A small helical binder has to cover the oily side chains of its target while satisfying the polar groups that lie among them, since burying either a charge or a backbone amide without a partner is costly. Here the target is HybE, a [NiFe]-hydrogenase assembly chaperone from Pseudomonadota, and the site spans a helix, several strands and neighboring loops. All structures and changes in binding described here come from computation, not from measurement.

Target sequence: MNSDSPDLCATRVASLFERIHREQMAGLPLLNNDLSVTTLGFQEFEGRIQGMLITPWMMALLRFPGPQDDWHTQALGSKHMIAFPSGTYRFLINVVDELGVCQMHSLHSPMHRFANQAAAVAEAQSFMDKLLVTPPGGVHYDPVDEELLGKIMRGEKVPEMDKDGNFRQPPPPRSSESNPSLTETT

Starting binder, 68 residues: FKNLINILKFIGSDFDDPDDEESKKLRELLKELRKALKEGKSDEEIRKLVMKFIEVYLEKVAEEEENQ

Predicted starting complex, target first:
Amino acid sequence: MNSDSPDLCATRVASLFERIHREQMAGLPLLNNDLSVTTLGFQEFEGRIQGMLITPWMMALLRFPGPQDDWHTQALGSKHMIAFPSGTYRFLINVVDELGVCQMHSLHSPMHRFANQAAAVAEAQSFMDKLLVTPPGGVHYDPVDEELLGKIMRGEKVPEMDKDGNFRQPPPPRSSESNPSLTETT
Amino acid sequence: FKNLINILKFIGSDFDDPDDEESKKLRELLKELRKALKEGKSDEEIRKLVMKFIEVYLEKVAEEEENQ
């Protein structure tokens, strides 16, 4: 069942995964026990809610279906390439009970590279900061291809491909570090 | 256990090469887990399968980190 707002969706996701952590994952050897469940960057994009999920066992970008989507008819684990301004990412159909069907993209699994929660949050935030931004010089398009990119993101017919039949893709956003903070001093 | 099994399927999905023996083992273990859940196997039996999946998964992760 989908949330109608990004904030409510983030709350439901965090509550569910906190329960899964305590009831099903606790004690399993893949966990990074210095981490906890956190969500961030939940937002609406093109009629769908998306956001980052951090857990002791994975970091993943989640997408939830909009009213026009038929994801409930798709096989569990089926793969879908989803284009964003920053690049194209592979998502899998998943079902998590109280959330229903969603699409998930793994950034990290397992999570042992993160020394603490702040490091995991910084990487997730860096990815979300860049997700909807076309990188400078990272995507090779003709000057008018912004309209073509918009068509790709809306699922319209796309005529242009490289010689191998693939769309040009920028690299995924790198996990980079912290954003500067403007709070304070004043 | 349904959410746990779906999570294991997701984290193992990067290892889906049909010709790789460890990737085949992960898929076989997921099938055994779903079957054990449908048949009402004990929690202990299900947890043994989960631990075997995690063992294979972590070995595959370590192998890929060595190759980078």

At the start, the binder's first helix lies across the site, with I7 against target I20 and W57, F10 reaching the strands, and I11 against target M58 and S109. Its third helix meets the target's L28–L30 loop and P110.

In round 1, predicted binding after F1M, K2R and L4M improves. All three lie at the binder's amino terminus. K2 only grazes target D97, whereas R2 forms a salt bridge with it. M4, like the leucine, rests against target Q24 and M25 and keeps a backbone hydrogen bond to Q24, while position 1 still only brushes Q24. The charge pair is a plausible contributor, though it is not tested alone. This variant becomes the running best.

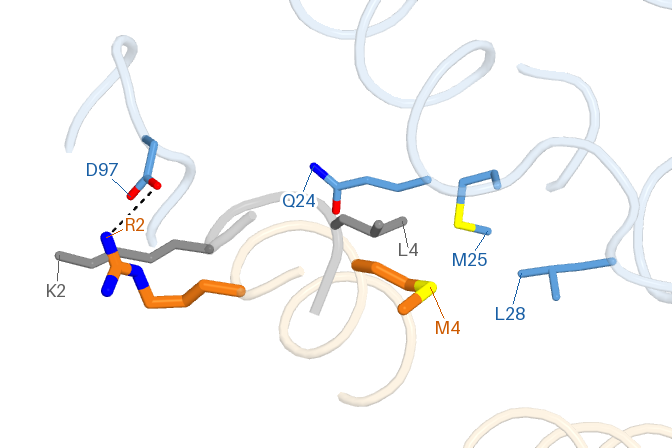
L4M and K2R near target Q24, M25, L28 and D97, with old side chains gray, new ones orange and target residues blue. Dashes in these pictures mark polar contacts in a single prediction; a bond that most other predictions lack is treated as absent in the text.

Round 2 changes the binder by M4Q, N6S, D17Q and L58V. The predicted outcome is a steep decline, and the variant cannot be placed reliably. In the running best, M4 lies against target Q24 and M25, N6 hydrogen-bonds to the backbone of target V95, and L58 touches target L30; D17 has no lasting partner. Greater polarity at 4 or shorter reach at 6 and 58 could each be responsible.

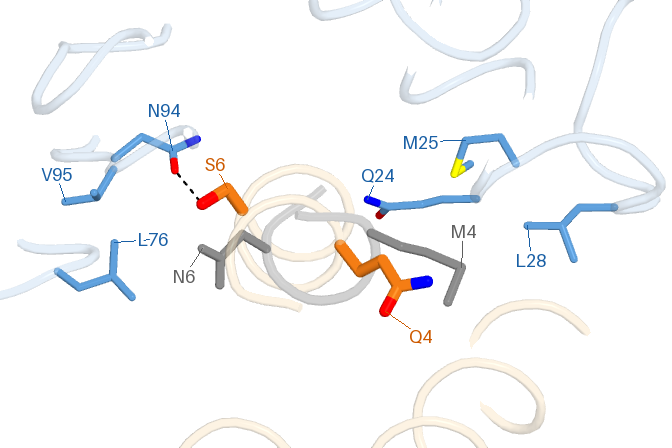
M4Q and N6S with target Q24, M25, L28, L76, N94 and V95.

The round 3 variant carries M1H, F10S, L58V and E64R, and is predicted to be much the weaker binder. F10 lies among target M58, A60, L92, M104, H105 and S106, a largely nonpolar patch that serine hardly reaches. In the third helix, V58 loses target L30, and H1 also has no regular contact. R64 gains a hydrogen bond to the backbone of target S109, which apparently cannot make up for the lost packing.

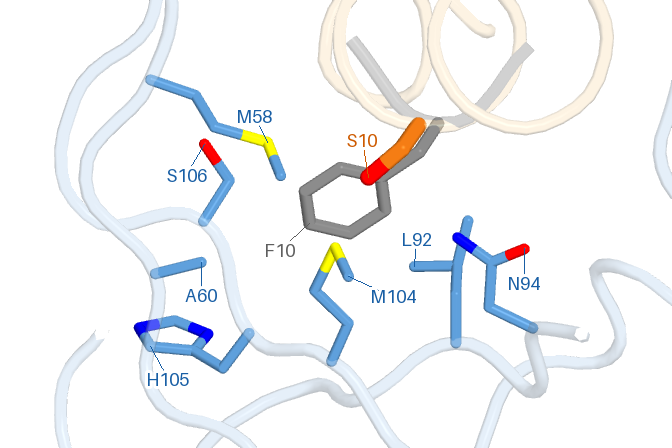
F10S with target M58, A60, L92, N94, M104, H105 and S106.

In round 4, modelled binding after I11L remains comparable. Leucine keeps the contact with target M58 but gives up S109; the binder's R2 also loses its salt bridge, and F10 its contact with target A60. The position seems to tolerate another aliphatic shape. The running best keeps I11.

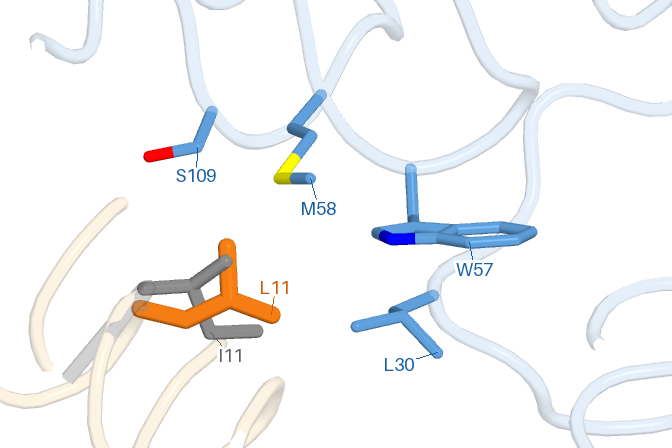
I11L with target L30, W57, M58 and S109.

Round 5 introduces M4Q, F10L, D17L and R47Q, and the computed result is a large decline, with no dependable binding mode. M4 and F10 both supply packing in the running best, whereas D17 and R47 make little or no contact. M4Q has now appeared in two sharply weakened variants, which makes it a suspect without proving the case.

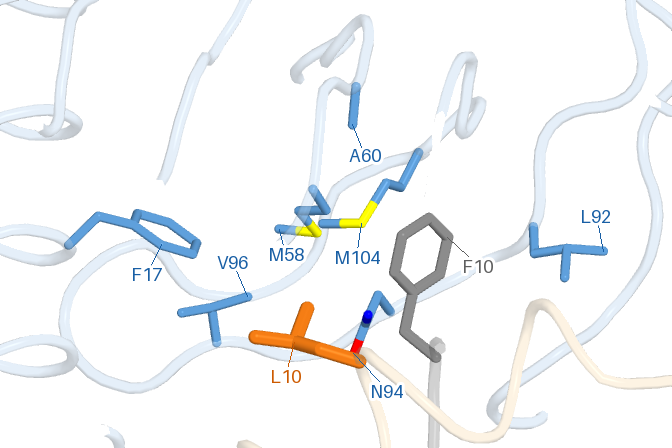
F10L with target F17, M58, A60, L92, N94, V96 and M104.

Round 6 builds I11Q from the running best, and the variant is expected to be the weaker binder. Glutamine exchanges packing against target M58 and S109 for hydrogen bonds to S109 and the backbone of target W57. Since leucine is tolerated here, the likely explanation is that these bonds do not repay the loss of nonpolar contact and the cost of stripping water from an amide.

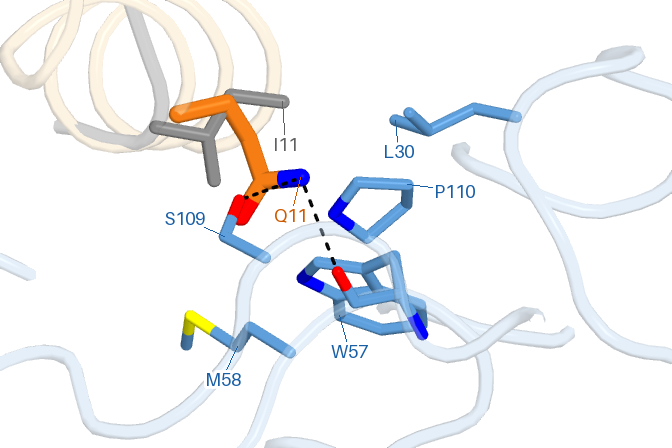
I11Q with target L30, W57, M58, S109 and P110.

In round 7, predicted binding after M4F, I11K, E64P and E65D deteriorates sharply, and the complex's geometry is uncertain. Lysine brings a charge where I11 meets target M58, and phenylalanine adds bulk beside target Q24 and M25. Proline may disturb the binder's third helix, while aspartate shortens a side chain that hydrogen-bonds to target H112. These liabilities cannot be separated.

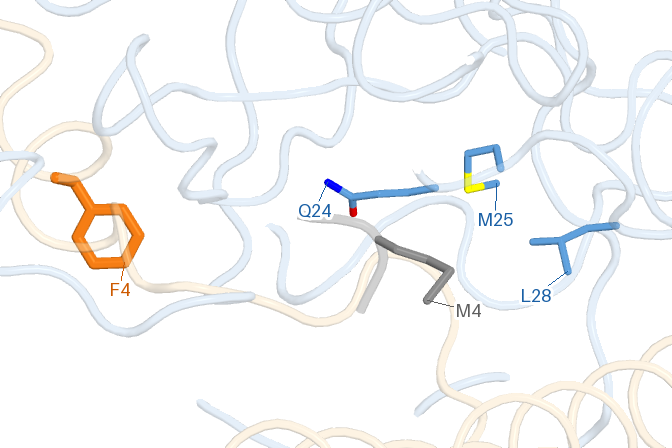
M4F, with the variant laid onto the earlier design's pose, near target Q24, M25 and L28.

Round 8 makes the mutations M1F, D19I and Y57F, and the modelled outcome is a decline. Without its hydroxyl, binder residue 57 loses its hydrogen bonds to the side chain and backbone of target S109, though the ring keeps P110 and gains L30. Position 1 remains marginal and loop position 19 stays clear of the target. The lost bonds may matter, but the contacts do not settle the cause.

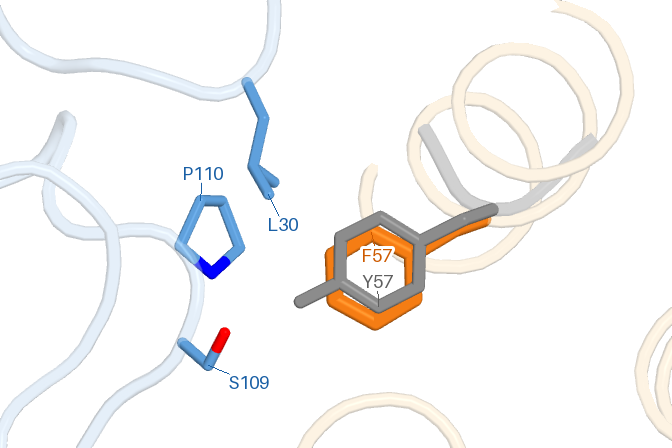
Y57F with target L30, S109 and P110.

The round 9 variant, R34Y, is predicted to be the stronger binder. R34, in the second helix, has no consistent contact, whereas tyrosine lies against target L76, plausibly because a flat ring suits a leucine surface. The binder's N6 also gains L76 and N3 gains target V96, although the R2 salt bridge disappears. This mutation earns the credit alone and joins the running best.

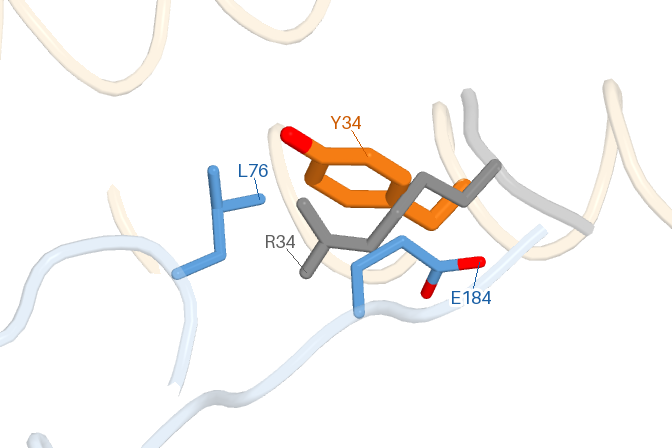
R34Y with target L76 and E184.

In round 10, computed binding after K31E, R47M, Y57H and V61L deteriorates. R47 now hydrogen-bonds to the backbone of target Q24 and A26, which methionine's side chain cannot do. H57 gives up the tyrosine's contacts with target S109 and P110. L61 preserves the valine's contact with P110, and position 31 stays off the interface, so the losses at 47 and 57 are the likelier causes.

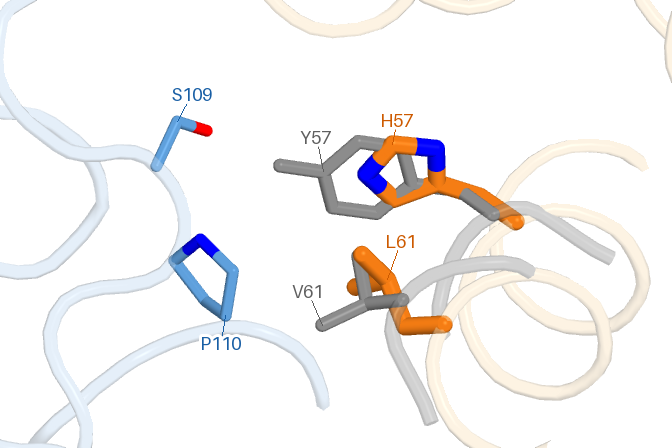
Y57H and V61L with target S109 and P110.

Round 11 brings R2S, N6H and F10S, and the prediction is a decline. S2 gains a hydrogen bond to target D97. H6 trades the asparagine's bond to the target V95 backbone, and its contact with L76, for a backbone bond to N94 and packing against V95. Serine again only skims the patch that F10 covers, a loss shared with round 3 and a likely contributor.

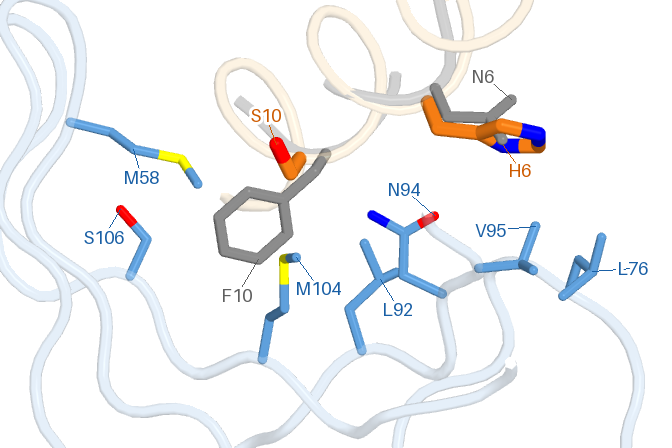
F10S and N6H with target M58, L76, L92, N94, V95, M104 and S106.

Round 12 builds a variant with R2K, K9L and S13T, and it is predicted to be neither stronger nor weaker. Leucine touches target L76 much as lysine does, and position 2 remains barely engaged. T13 gains packing against target L92 and a backbone hydrogen bond to R90, but the binder's N3 loses target V96. The running best is unchanged.

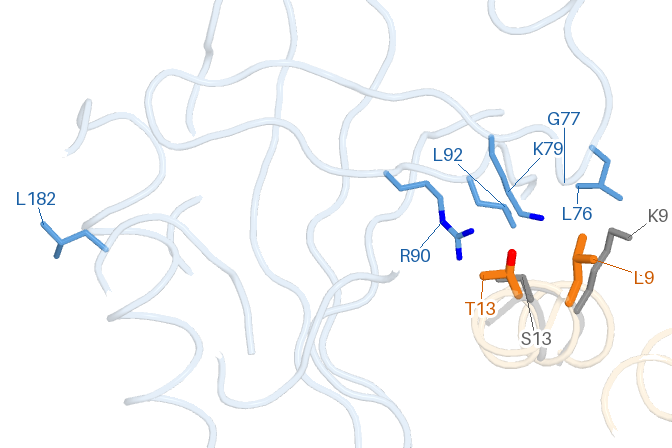
S13T and K9L with target L76, G77, K79, R90, L92 and L182.

In round 13, modelled binding after K9M, V50G, I54S and Y57F improves. M9 extends the lysine's contact with target L76 to G77 and L92, as a long, flexible, uncharged side chain can. G50 and S54 largely withdraw from target L28, which the binder's M4 now meets, and S54 retains P29 and L30. F57 gives up the hydroxyl's hydrogen bonds and lies against target L30, S109 and P110. Y57F also appears in the weaker round 8 variant, so its value may depend on its companions. All four mutations are carried forward, with no individual credit.

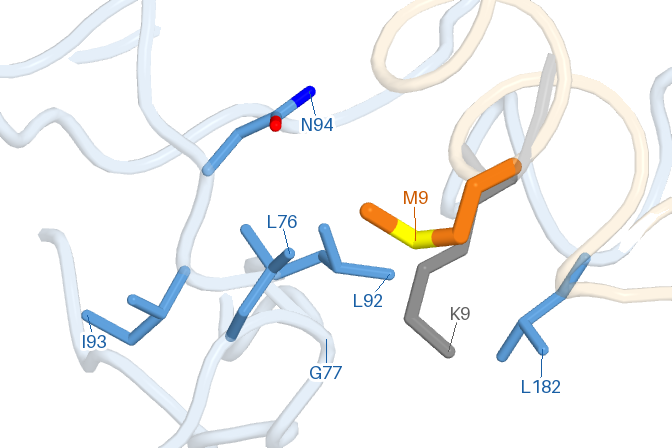
K9M with target L76, G77, L92, I93, N94 and L182.

Round 14 changes the binder by D16W, S54Y and Q68N, and the expected outcome is a decline. W16 forfeits the salt bridge with target K79, and N68 loses target T186. The bulky Y54 meets target L28, P29 and L31 but leaves L30, and the binder shifts, perhaps to accommodate the ring. Binder D14 and D17 gain salt bridges with target R90 and K79, respectively, but M4 loses target L28 and I11 loses L30.

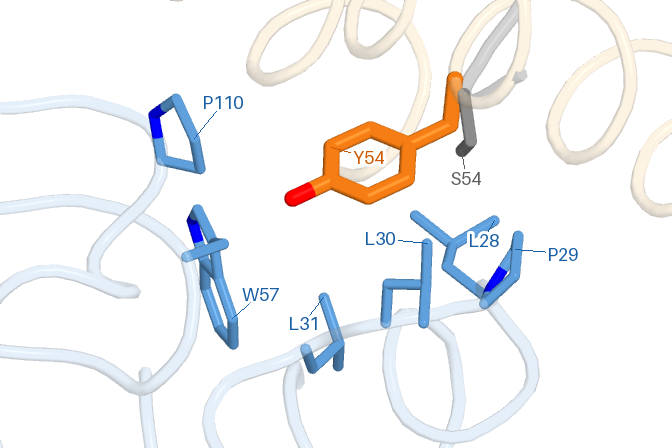
S54Y, with the old binder laid onto the new pose, near target L28, P29, L30, L31, W57 and P110.

The round 15 variant, R2H, is computed to be neither stronger nor weaker. Histidine leans on target D97 and hydrogen-bonds to it, where arginine now only grazes it. A bond at this end of the helix may be worth little because water competes for it. R2 stays.

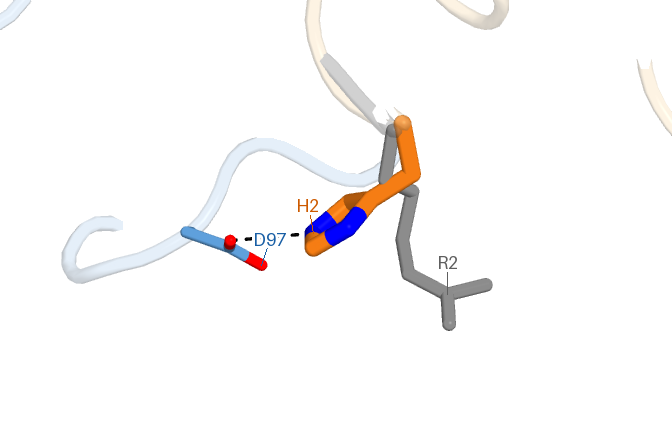
R2H with target D97.

In round 16, predicted binding after M1L, S13E, L58G and V61I deteriorates. E13 replaces a backbone hydrogen bond to target K79 with a salt bridge and also touches L92, while L1 and I61 keep their predecessors' contacts. G58, however, abandons target P29, L30 and P110, and glycine can loosen a helix. That is the most plausible cause, consistent with both weakened variants containing L58V.

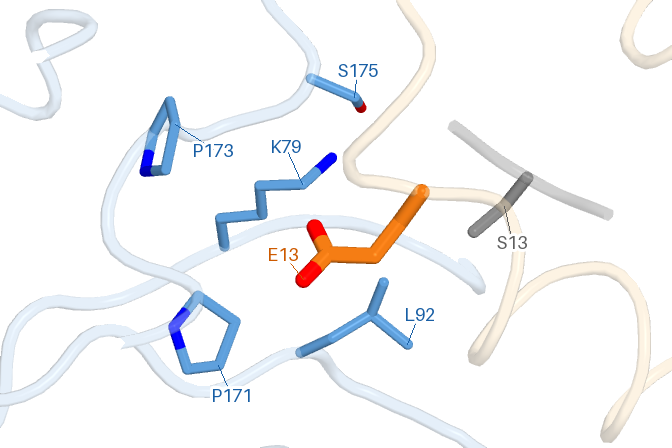
S13E with target K79, L92, P171, P173 and S175.

Round 17 makes the single mutation F10V, and the predicted outcome is essentially no change. Valine touches only target N94 and M104, and the binder's M9 and I11 lose contacts too, although I11 gains target W57. The contacts do not explain this tolerance. An aromatic ring is evidently not required in this background, so the earlier F10S results may reflect serine's polarity or the accompanying mutations. F10 is retained.

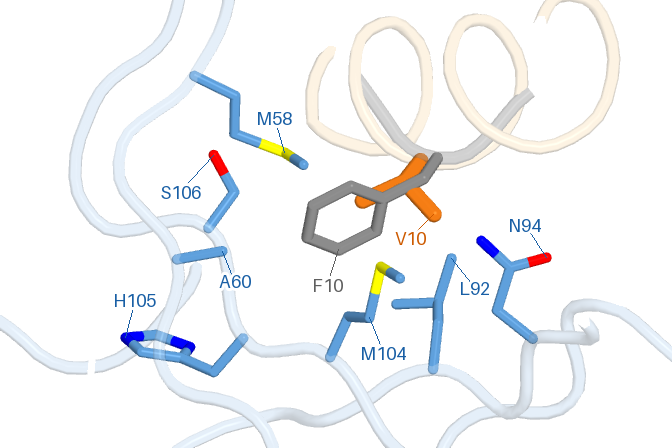
F10V with target M58, A60, L92, N94, M104, H105 and S106.

The round 18 variant, M1H, is expected to be neither stronger nor weaker. Methionine rests on target Q24, whereas histidine merely brushes E23 and Q24, and the binder's R47 loses its bond to the E23 backbone. The terminal residue appears to contribute little, and M1 stays.

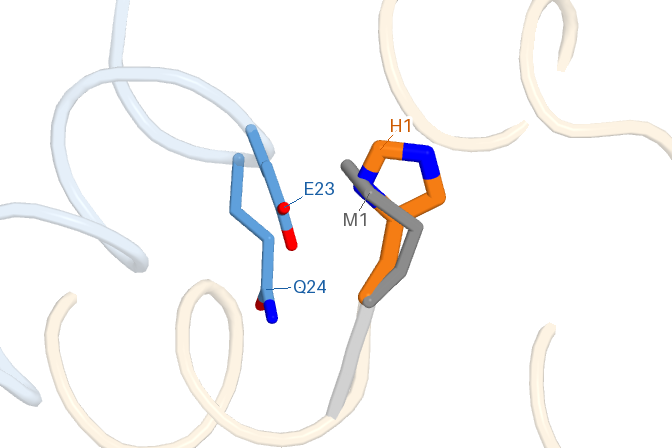
M1H with target E23 and Q24.

The best design overall is that of round 13, combining F1M, K2R, L4M, K9M, R34Y, V50G, I54S and Y57F. It is predicted to bind far better than the starting design, through a confidently modelled interface.

Final binder: MRNMINILMFIGSDFDDPDDEESKKLRELLKELYKALKEGKSDEEIRKLGMKFSEVFLEKVAEEEENQ

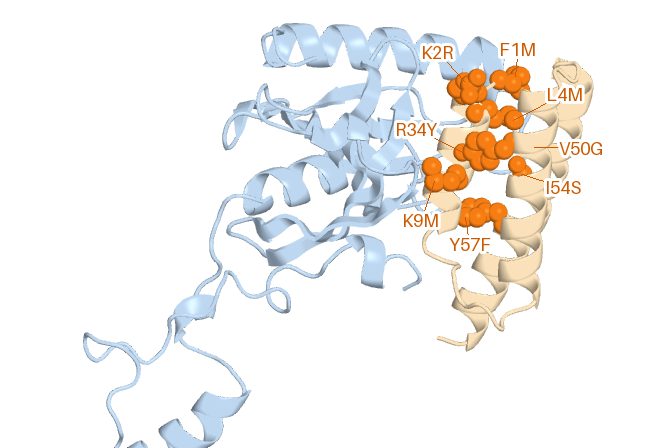
The whole final complex, with the target pale blue, the binder pale orange and side chains that differ from the start as orange spheres.

For this target, the predictions favor a broad nonpolar face with polar anchors at its edges. On the binder's first helix, that means methionine at 4 against target M25 and L28, isoleucine at 7 against M25 and W57, phenylalanine or valine at 10 over M104, and isoleucine or leucine at 11 against M58. Target L76 rewards a tyrosine at binder position 34, the one gain traced to a single mutation, and also accommodates M9. On the third helix, the favored design sets F57, L58 and V61 against the surface formed by target P29, L30 and P110, with small residues at 50 and 54.

The binder's N3, N6 and R47 hydrogen-bond to the target backbone, and D16 pairs with target K79, though none is tested alone. Positions 1 and 2 are permissive. The predictions argue most directly against glutamine at 11. From combined mutations, they also caution against serine at 10, glutamine at 4, histidine at 57, a bulky ring at 54 and shortening L58. Throughout, an added hydrogen bond or salt bridge is no assurance of stronger predicted binding, especially when nonpolar contact is lost alongside it.